# Designing a minibinder against a DUF4259 domain-containing protein

Target, a DUF4259 domain-containing protein from Oxalobacteraceae: MRKPIILLALLFFSKLTWAGAWGANAFENDDALDWLSVCTKVQGSDAVSDALNAVLKSEFVEVDVGAAGIAAAEIVAAKRGQPSSELPEDARTCIARLHKVESLAARARTVVQKVMNPKTSELAAEWANNGSKAWQASLADLAKRLAR

Starting minibinder: SKFMKFLKNPKVQRLRALMEDFRKGKVSYREFKKRFMAIYEELWPDVEEDPENLEHLAVILEDFLNQ

A model of the two together, with the target as the first chain:
């Protein structure tokens, strides 16, 4: 009896997540949610610029840095009146504390482009192996919203 | 029905509420997995009492995966 109930849970979790992500949207991974918890607790403007700059300073962007950068870019878009429909509730707290992040839109677009490139981003390389169309569409949409 | 009776089980209600919170981004995956397993293990006696409850659990989990 115990073995079948345990096997069901193992199957569930093996289908639910891939590499710490459960979906292609910006906040459907723990690295993005970890960054968001920082944004809600500290000076939000610094958290946003720091996440974007960490991507730009990286010669090769690691998964956690890339995920936080995309999360920060989504917050910039939301503050500019262009929120994702998939924005988590805790993002509202981060956005409410933000000042003067609207000027980061061009920087955020550059971050998105860098994270999308598998030659500069571990996250892009991982998605390329696992069916990246939804992920690329999400990021292309984000880049468009940042240009508005 | 036996499935509808199972859905009214308070432990199942807590599990489904946790899954909804996770879908909405209110709970990290690490915290979701920890709390999920705690509630899931509380359902062990219900499966021992009626093995059909394992199939009911499987239906609930598959429905969540297909959202």

All structures and binding effects here are model predictions, and experiments might show otherwise.

## Helix 4 and the loop before helix 3

The first candidate carried Leu61Met, in the binder's helix 4, and predicted affinity was maintained. Methionine lay against the target's Leu8 and Phe12 just as leucine had, and binder Met19 gained a contact with Phe12. Either nonpolar side chain seemed to fill the space, and the starting design remained the incumbent.

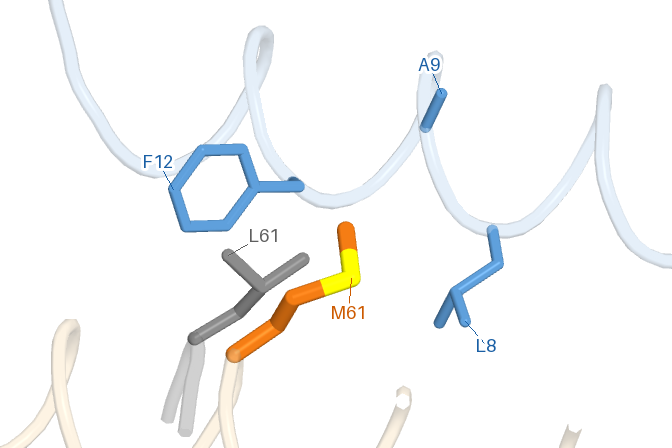
Leu61Met beside target Leu8, Ala9 and Phe12, with the old side chain gray, the new one orange and target residues blue. These views use one predicted model apiece and draw its polar contacts as dashes; the description keeps to bonds found in a majority of the models.

With Ser28His in the loop before helix 3, predicted binding rose. Serine had only grazed the target's Asp30 and Leu33. Histidine rested on both and hydrogen-bonded to target Asp34, including its backbone. A ring that can both pack and donate hydrogen bonds probably suited this partly acidic, partly nonpolar patch. The candidate became the incumbent.

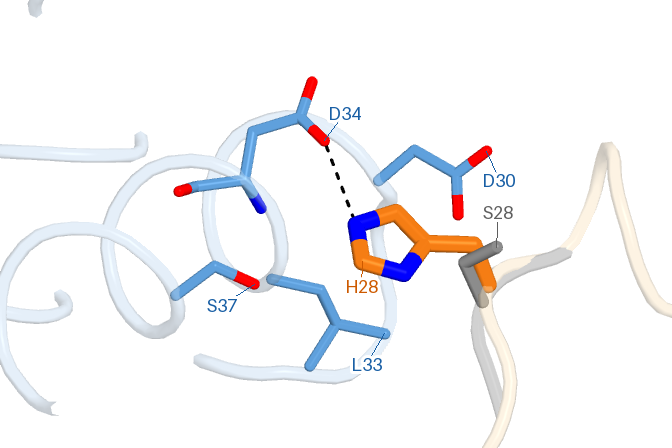
Ser28His with target Asp30, Leu33, Asp34 and Ser37.

Following Lys24Arg, in helix 2, the modelled complex showed essentially unchanged binding. Lysine had brushed target Pro88, and arginine brushed Pro88 and Glu89 without forming a salt bridge. The position seemed too peripheral for the exchange to matter, and lysine stayed.

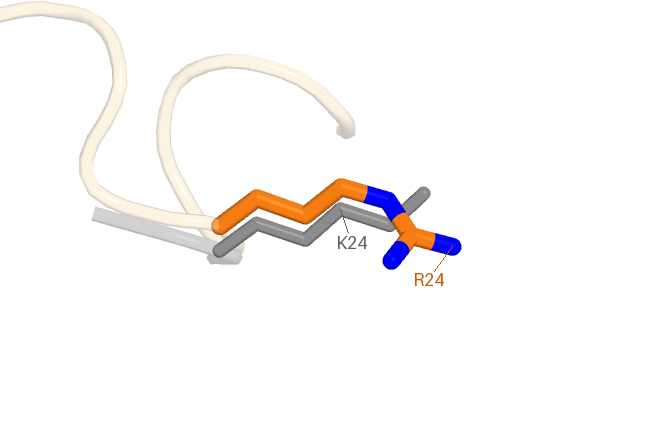
Lys24Arg, with no target residue near enough to draw.

## The edges of the helical interface

When Trp44Glu was made in helix 3, computed affinity held. Tryptophan had leaned on the target's Arg2 and Ile5, whereas glutamate met target Lys3 and formed a salt bridge with it. The charge pair may have offset the lost packing, but the replacement was not carried forward.

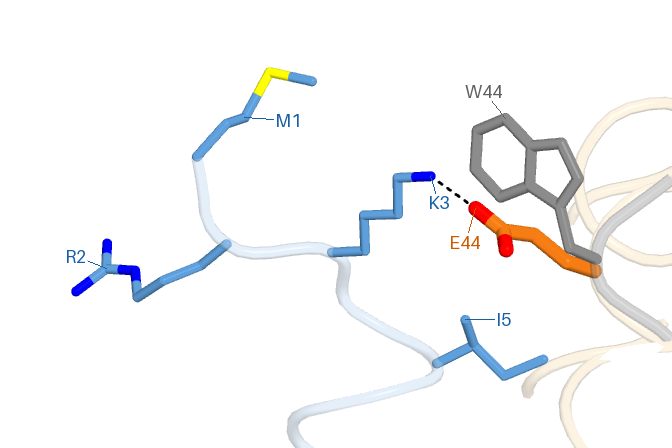
Trp44Glu with target Met1, Arg2, Lys3 and Ile5.

Predicted binding after Leu65Pro, near the end of helix 4, was about the same. Leucine had covered target Phe12, Lys15 and Leu16. Proline made no lasting contact, and binder Phe32 also lost touch with Leu16. The contacts did not explain why this cost so little. The incumbent kept its leucine.

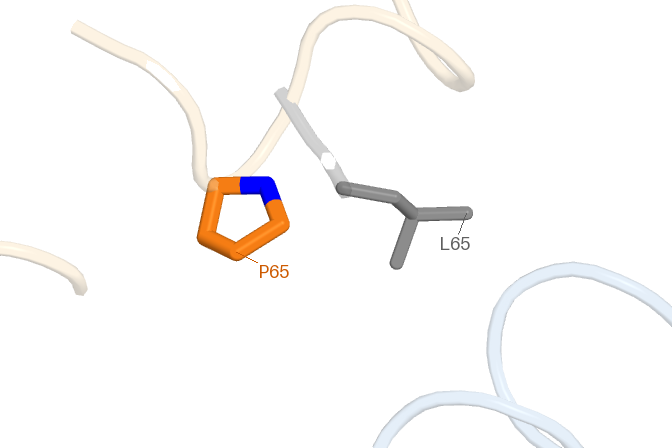
Leu65Pro, with the old binder laid onto the new pose and no target residue close enough to show.

## Helix 3 and its flanking positions

The next candidate carried Arg30His, and predicted affinity worsened sharply. Binder Arg30, near the start of helix 3, had formed salt bridges with the target's Asp30 and Asp34, while its backbone hydrogen-bonded to that Asp30. Histidine held none of these, and binder Leu57 lost its contact with target Ile5. Shorter and mostly uncharged, histidine was probably a poor partner for the aspartates from this position. Arginine stayed.

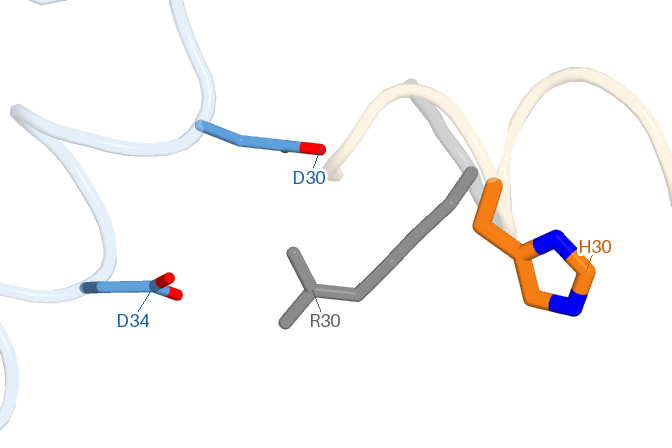
Arg30His with target Asp30 and Asp34.

With Tyr29Ile in helix 3 and Leu54Phe in helix 4, predicted binding fell steeply. Tyr29 had spanned the target's Phe13, Leu16, Thr17 and Trp22, with a backbone hydrogen bond to target Asp30. Leu54 had sat against target Pro4, Ile5 and Leu8. The candidate could not be placed reliably on the target and was dropped. Losing the broad ring at 29, adding bulk at 54, or both could have been responsible.

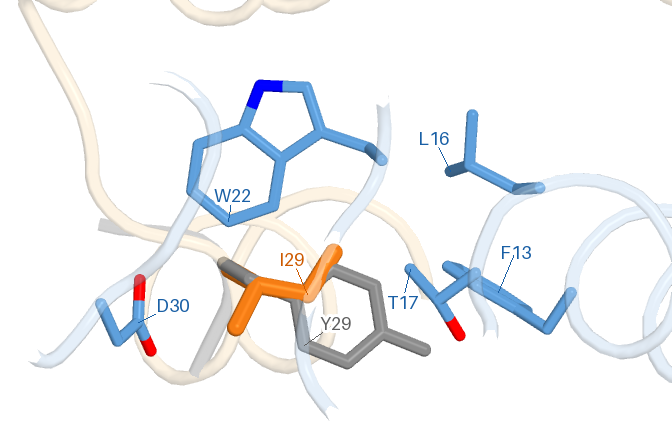
Tyr29Ile beside target Phe13, Leu16, Thr17, Trp22 and Asp30, with the variant laid onto the earlier design's pose.

Following Gly25Ile in the loop and Met37Ile in helix 3, the modelled complex showed greatly improved binding. Glycine, which has no side chain, had hardly reached target Leu33 and Pro88. Ile25 settled against both, and against target Phe27 and Glu28 as well. Position 37 gave up its packing on target Ala9 and Phe13, only skimming the latter, and binder Leu57 lost target Ile5. Filling the space beside the loop was a plausible source of the gain, although neither replacement was tested alone. Both passed into the new incumbent.

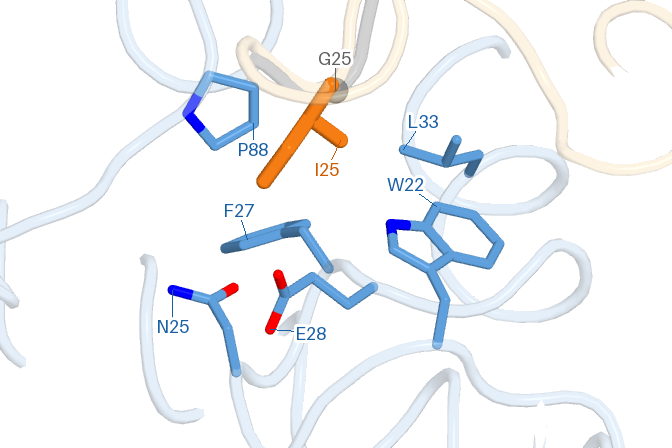
Gly25Ile with target Trp22, Asn25, Phe27, Glu28, Leu33 and Pro88.

## The face of the target's first helix

As a result of Phe32Asn in helix 3 and Phe64Met in helix 4, computed affinity decreased heavily. Both binder rings had pressed on target Phe12 and Leu16, and Phe32 also on Phe13. The prediction gave no dependable complex, and the candidate was discarded. A polar asparagine would be expected to suit this oily surface poorly, but its effect could not be separated from that of the methionine.

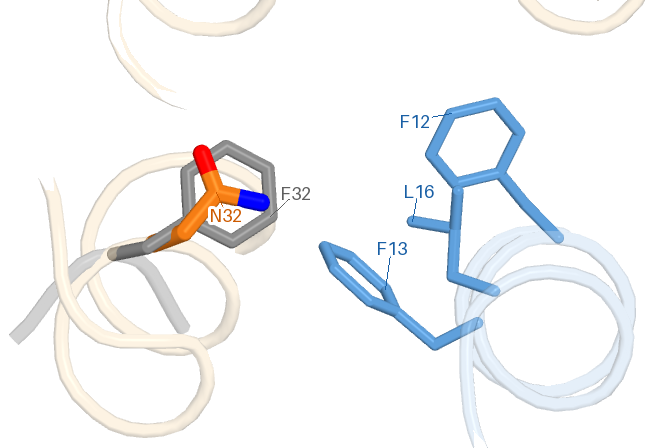
Phe32Asn with target Phe12, Phe13 and Leu16.

Predicted binding after Leu54Trp, in helix 4, was reduced. Tryptophan touched the same target residues as leucine: Pro4, Ile5 and Leu8. The contacts therefore offered no explanation, though a large, rigid ring may have fitted less comfortably. Leucine was retained.

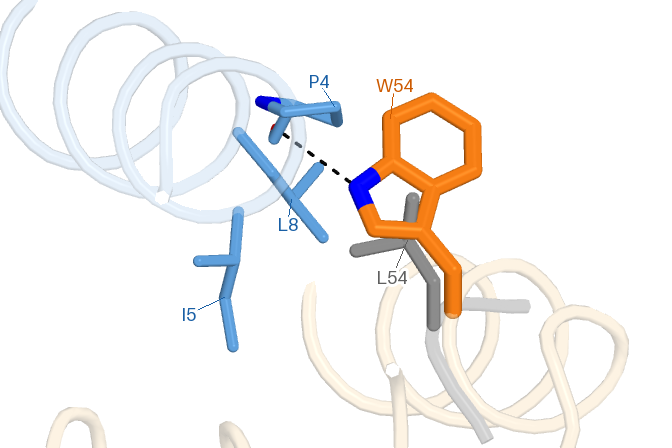
Leu54Trp with target Pro4, Ile5 and Leu8.

Next came Tyr40Met, in helix 3, and predicted affinity improved. Tyrosine had packed against target Ile5 and Ala9 and hydrogen-bonded to their backbone. Methionine gave up those bonds but kept the packing and extended it to target Leu8. Nearby, binder Phe36 gained target Ala9, Ile37 gained Phe13, and Trp44 traded Ile6 for Lys3, while Val47 lost Ile5. A flexible nonpolar chain may have let the helices settle together more closely. This candidate became the incumbent.

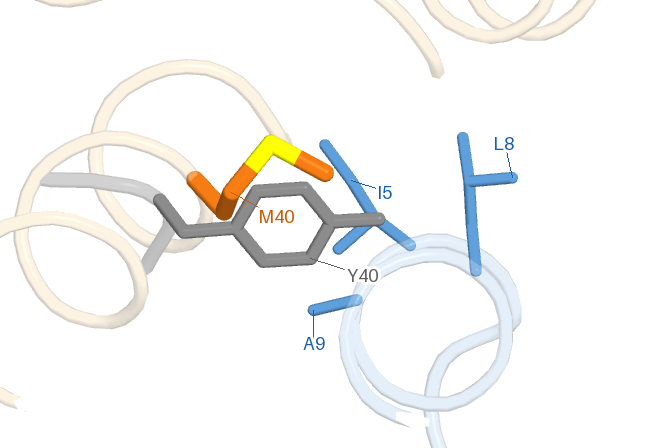
Tyr40Met with target Ile5, Leu8 and Ala9.

## Charged sites around the interface

With Arg30Gln in helix 3 and Glu62Gln in helix 4, predicted binding fell a long way. Binder Gln30 kept the backbone hydrogen bond to target Asp30 but lost the salt bridges to Asp30 and Asp34. Position 62 barely reached target Lys15 in either form. Together with the earlier histidine result, this pointed to the missing positive charge, although a share for Glu62Gln could not be excluded. Neither replacement was kept.

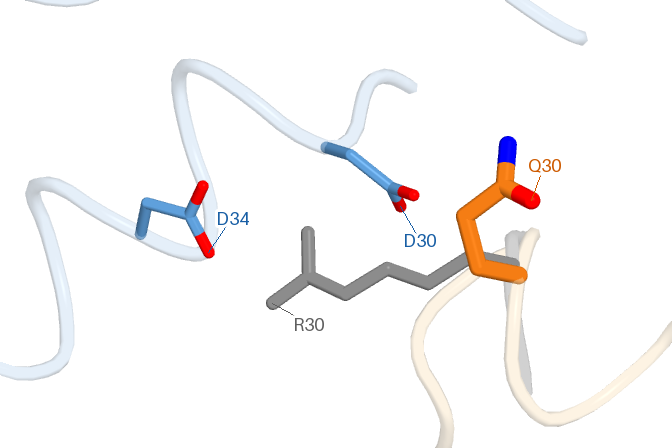
Arg30Gln with target Asp30 and Asp34.

Following Glu41Asp, in helix 3, the modelled complex showed impaired binding. Glutamate had rested against target Ile6, while the shorter aspartate left it and formed a salt bridge with target Lys3. That charge pair apparently did not repay the lost packing, and aspartate's weaker preference for helices may also have counted. Glutamate stayed.

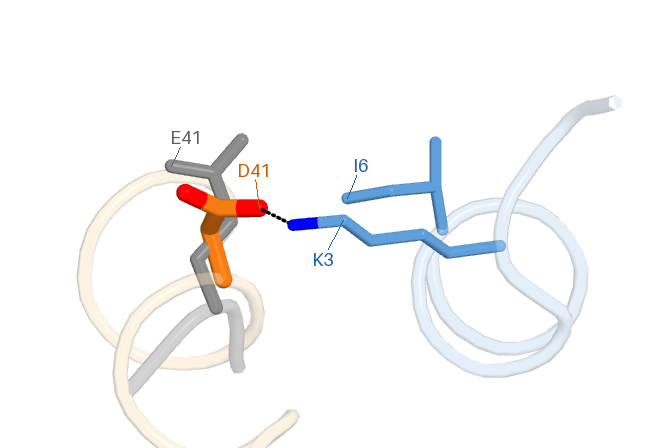
Glu41Asp with target Lys3 and Ile6.

When Trp44Glu was tried on the current incumbent, computed affinity again held. Tryptophan now lay against target Lys3, Pro4 and Ile5, and glutamate kept only Lys3, this time without a salt bridge. Binder Tyr29 picked up target Leu16, and Leu54 picked up Leu8. Level outcomes on both backgrounds suggested a tolerant edge position. The incumbent was unchanged.

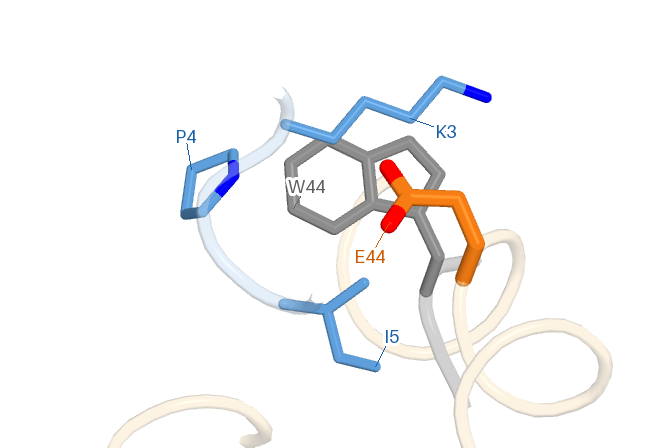
Trp44Glu with target Lys3, Pro4 and Ile5.

## Around the target's Phe12 and Phe13

Predicted binding after Leu61Ala, in helix 4, was reduced. Alanine still touched target Phe12 but no longer reached Leu8, and a new contact between binder Met19 and Phe12 did not make up the difference. Since methionine had been tolerated here, the position seemed to need a nonpolar chain long enough to reach both target residues. Leucine stayed.

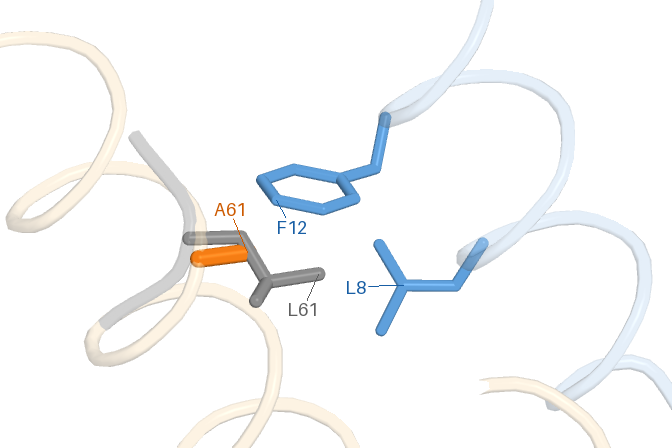
Leu61Ala with target Leu8 and Phe12.

Another candidate combined Phe36Arg and Glu41Arg, both in helix 3, and predicted affinity worsened severely. Phe36 had covered target Ala9, Phe12 and Phe13, and Glu41 had touched target Ile6. No trustworthy binding arrangement emerged, and the pair was rejected. Arginine at 36 would bring charge into a hydrophobic patch, and at 41 it might repel target Lys3. Either could have contributed.

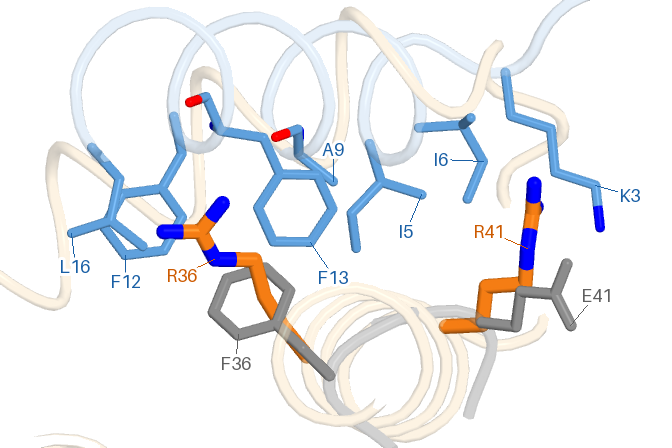
Phe36Arg and Glu41Arg beside target Lys3, Ile5, Ile6, Ala9, Phe12, Phe13 and Leu16, with the variant laid onto the earlier design's pose.

With Phe32Leu in helix 3 and Phe64Thr in helix 4, predicted binding dropped sharply. Phe32 had met target Phe12 and Phe13, and Phe64 had met Phe12. The candidate's position on the target was too uncertain to read new contacts. Keeping position 32 nonpolar had not been enough when 64 also changed, which suggested that at least one of these rings mattered. Both were retained.

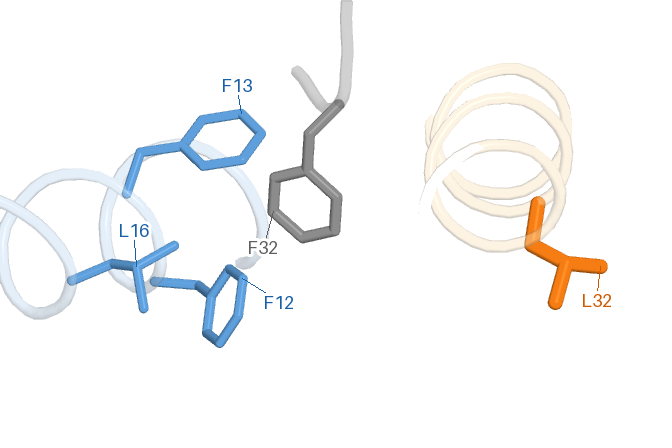
Phe32Leu beside target Phe12, Phe13 and Leu16, with the variant laid onto the earlier design's pose.

Following Tyr29Gly and Lys33Arg, both in helix 3, the modelled complex showed badly impaired binding. Tyr29 had packed against target Phe13, Thr17 and Trp22, and binder Lys33 against Phe13. This candidate also lacked a reliable placement and was set aside. Glycine removes the whole ring and tends to loosen a helix, so it was the likelier cause, though the conservative change at 33 was never tested alone.

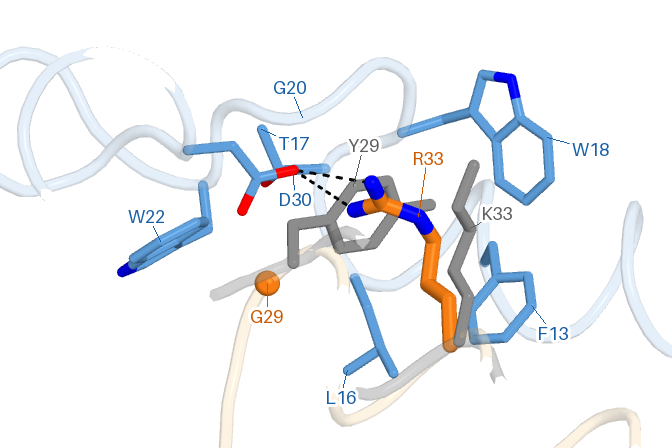
Tyr29Gly and Lys33Arg with target Phe13, Leu16, Thr17, Trp18, Gly20, Trp22 and Asp30.

When Met19Tyr was made in helix 2, computed affinity held. Tyrosine packed against target Phe12, which methionine had only grazed, and binder Leu57 gained target Leu8. However, binder Ile25 lost target Glu28, and Phe36 lost Ala9. Gains and losses may have cancelled, and the incumbent stood.

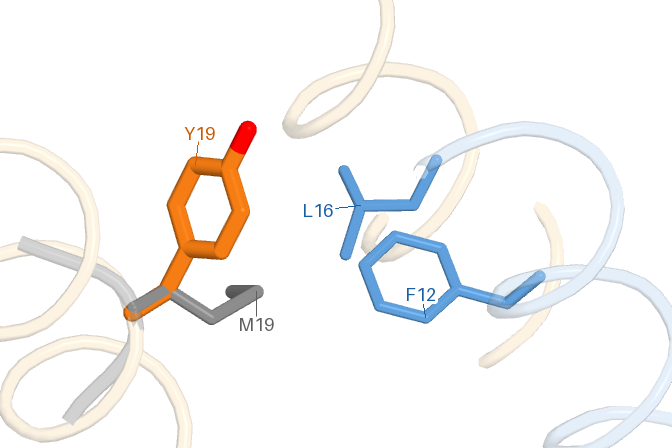
Met19Tyr with target Phe12 and Leu16.

## The whole interface

The best design carried Gly25Ile, Ser28His, Met37Ile and Tyr40Met. It was predicted to bind far better than the starting design, with a confidently modelled interface.

Final sequence: SKFMKFLKNPKVQRLRALMEDFRKIKVHYREFKKRFIAIMEELWPDVEEDPENLEHLAVILEDFLNQ

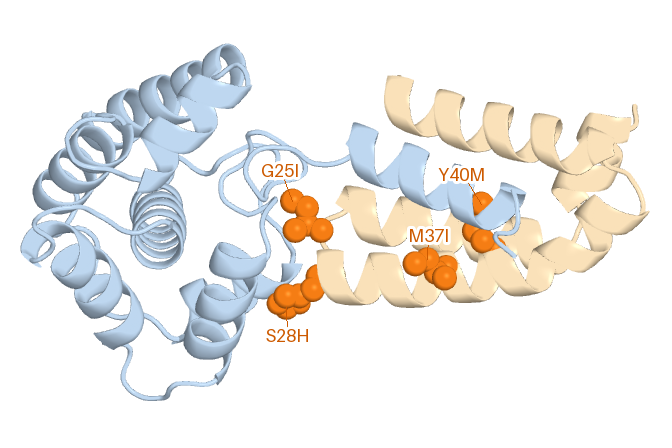
The whole final complex, with the target pale blue, the binder pale orange and side chains that differ from the start as orange spheres.

The predictions favored broad nonpolar coverage of the target's first helix, from Pro4 to Thr17. Binder Tyr29, Phe32, Phe36 and Phe64 supplied aromatic rings around target Phe12 and Phe13. Every candidate that replaced any of them fared far worse, although each carried a second change, leaving their individual importance uncertain. Along target Ile5, Leu8 and Ala9, medium-sized nonpolar chains were preferred: methionine at binder position 40, leucine at 54, and leucine or methionine at 61.

At the target's Asp30 and Asp34, the predictions favored arginine's long, positive side chain at binder position 30 and histidine's packing and hydrogen bonding at 28. Beside them, isoleucine at 25 filled the space by target Phe27, Leu33 and Pro88, and was favored in combination with isoleucine at 37. Binder positions 19, 24, 44 and 65 accepted the replacements tried without predicted benefit.

The changes to avoid, on these predictions, were removing the aromatic rings or the charge at binder position 30, enlarging 54 to tryptophan, shrinking 61 to alanine, and shortening Glu41 to aspartate, even though that added a salt bridge.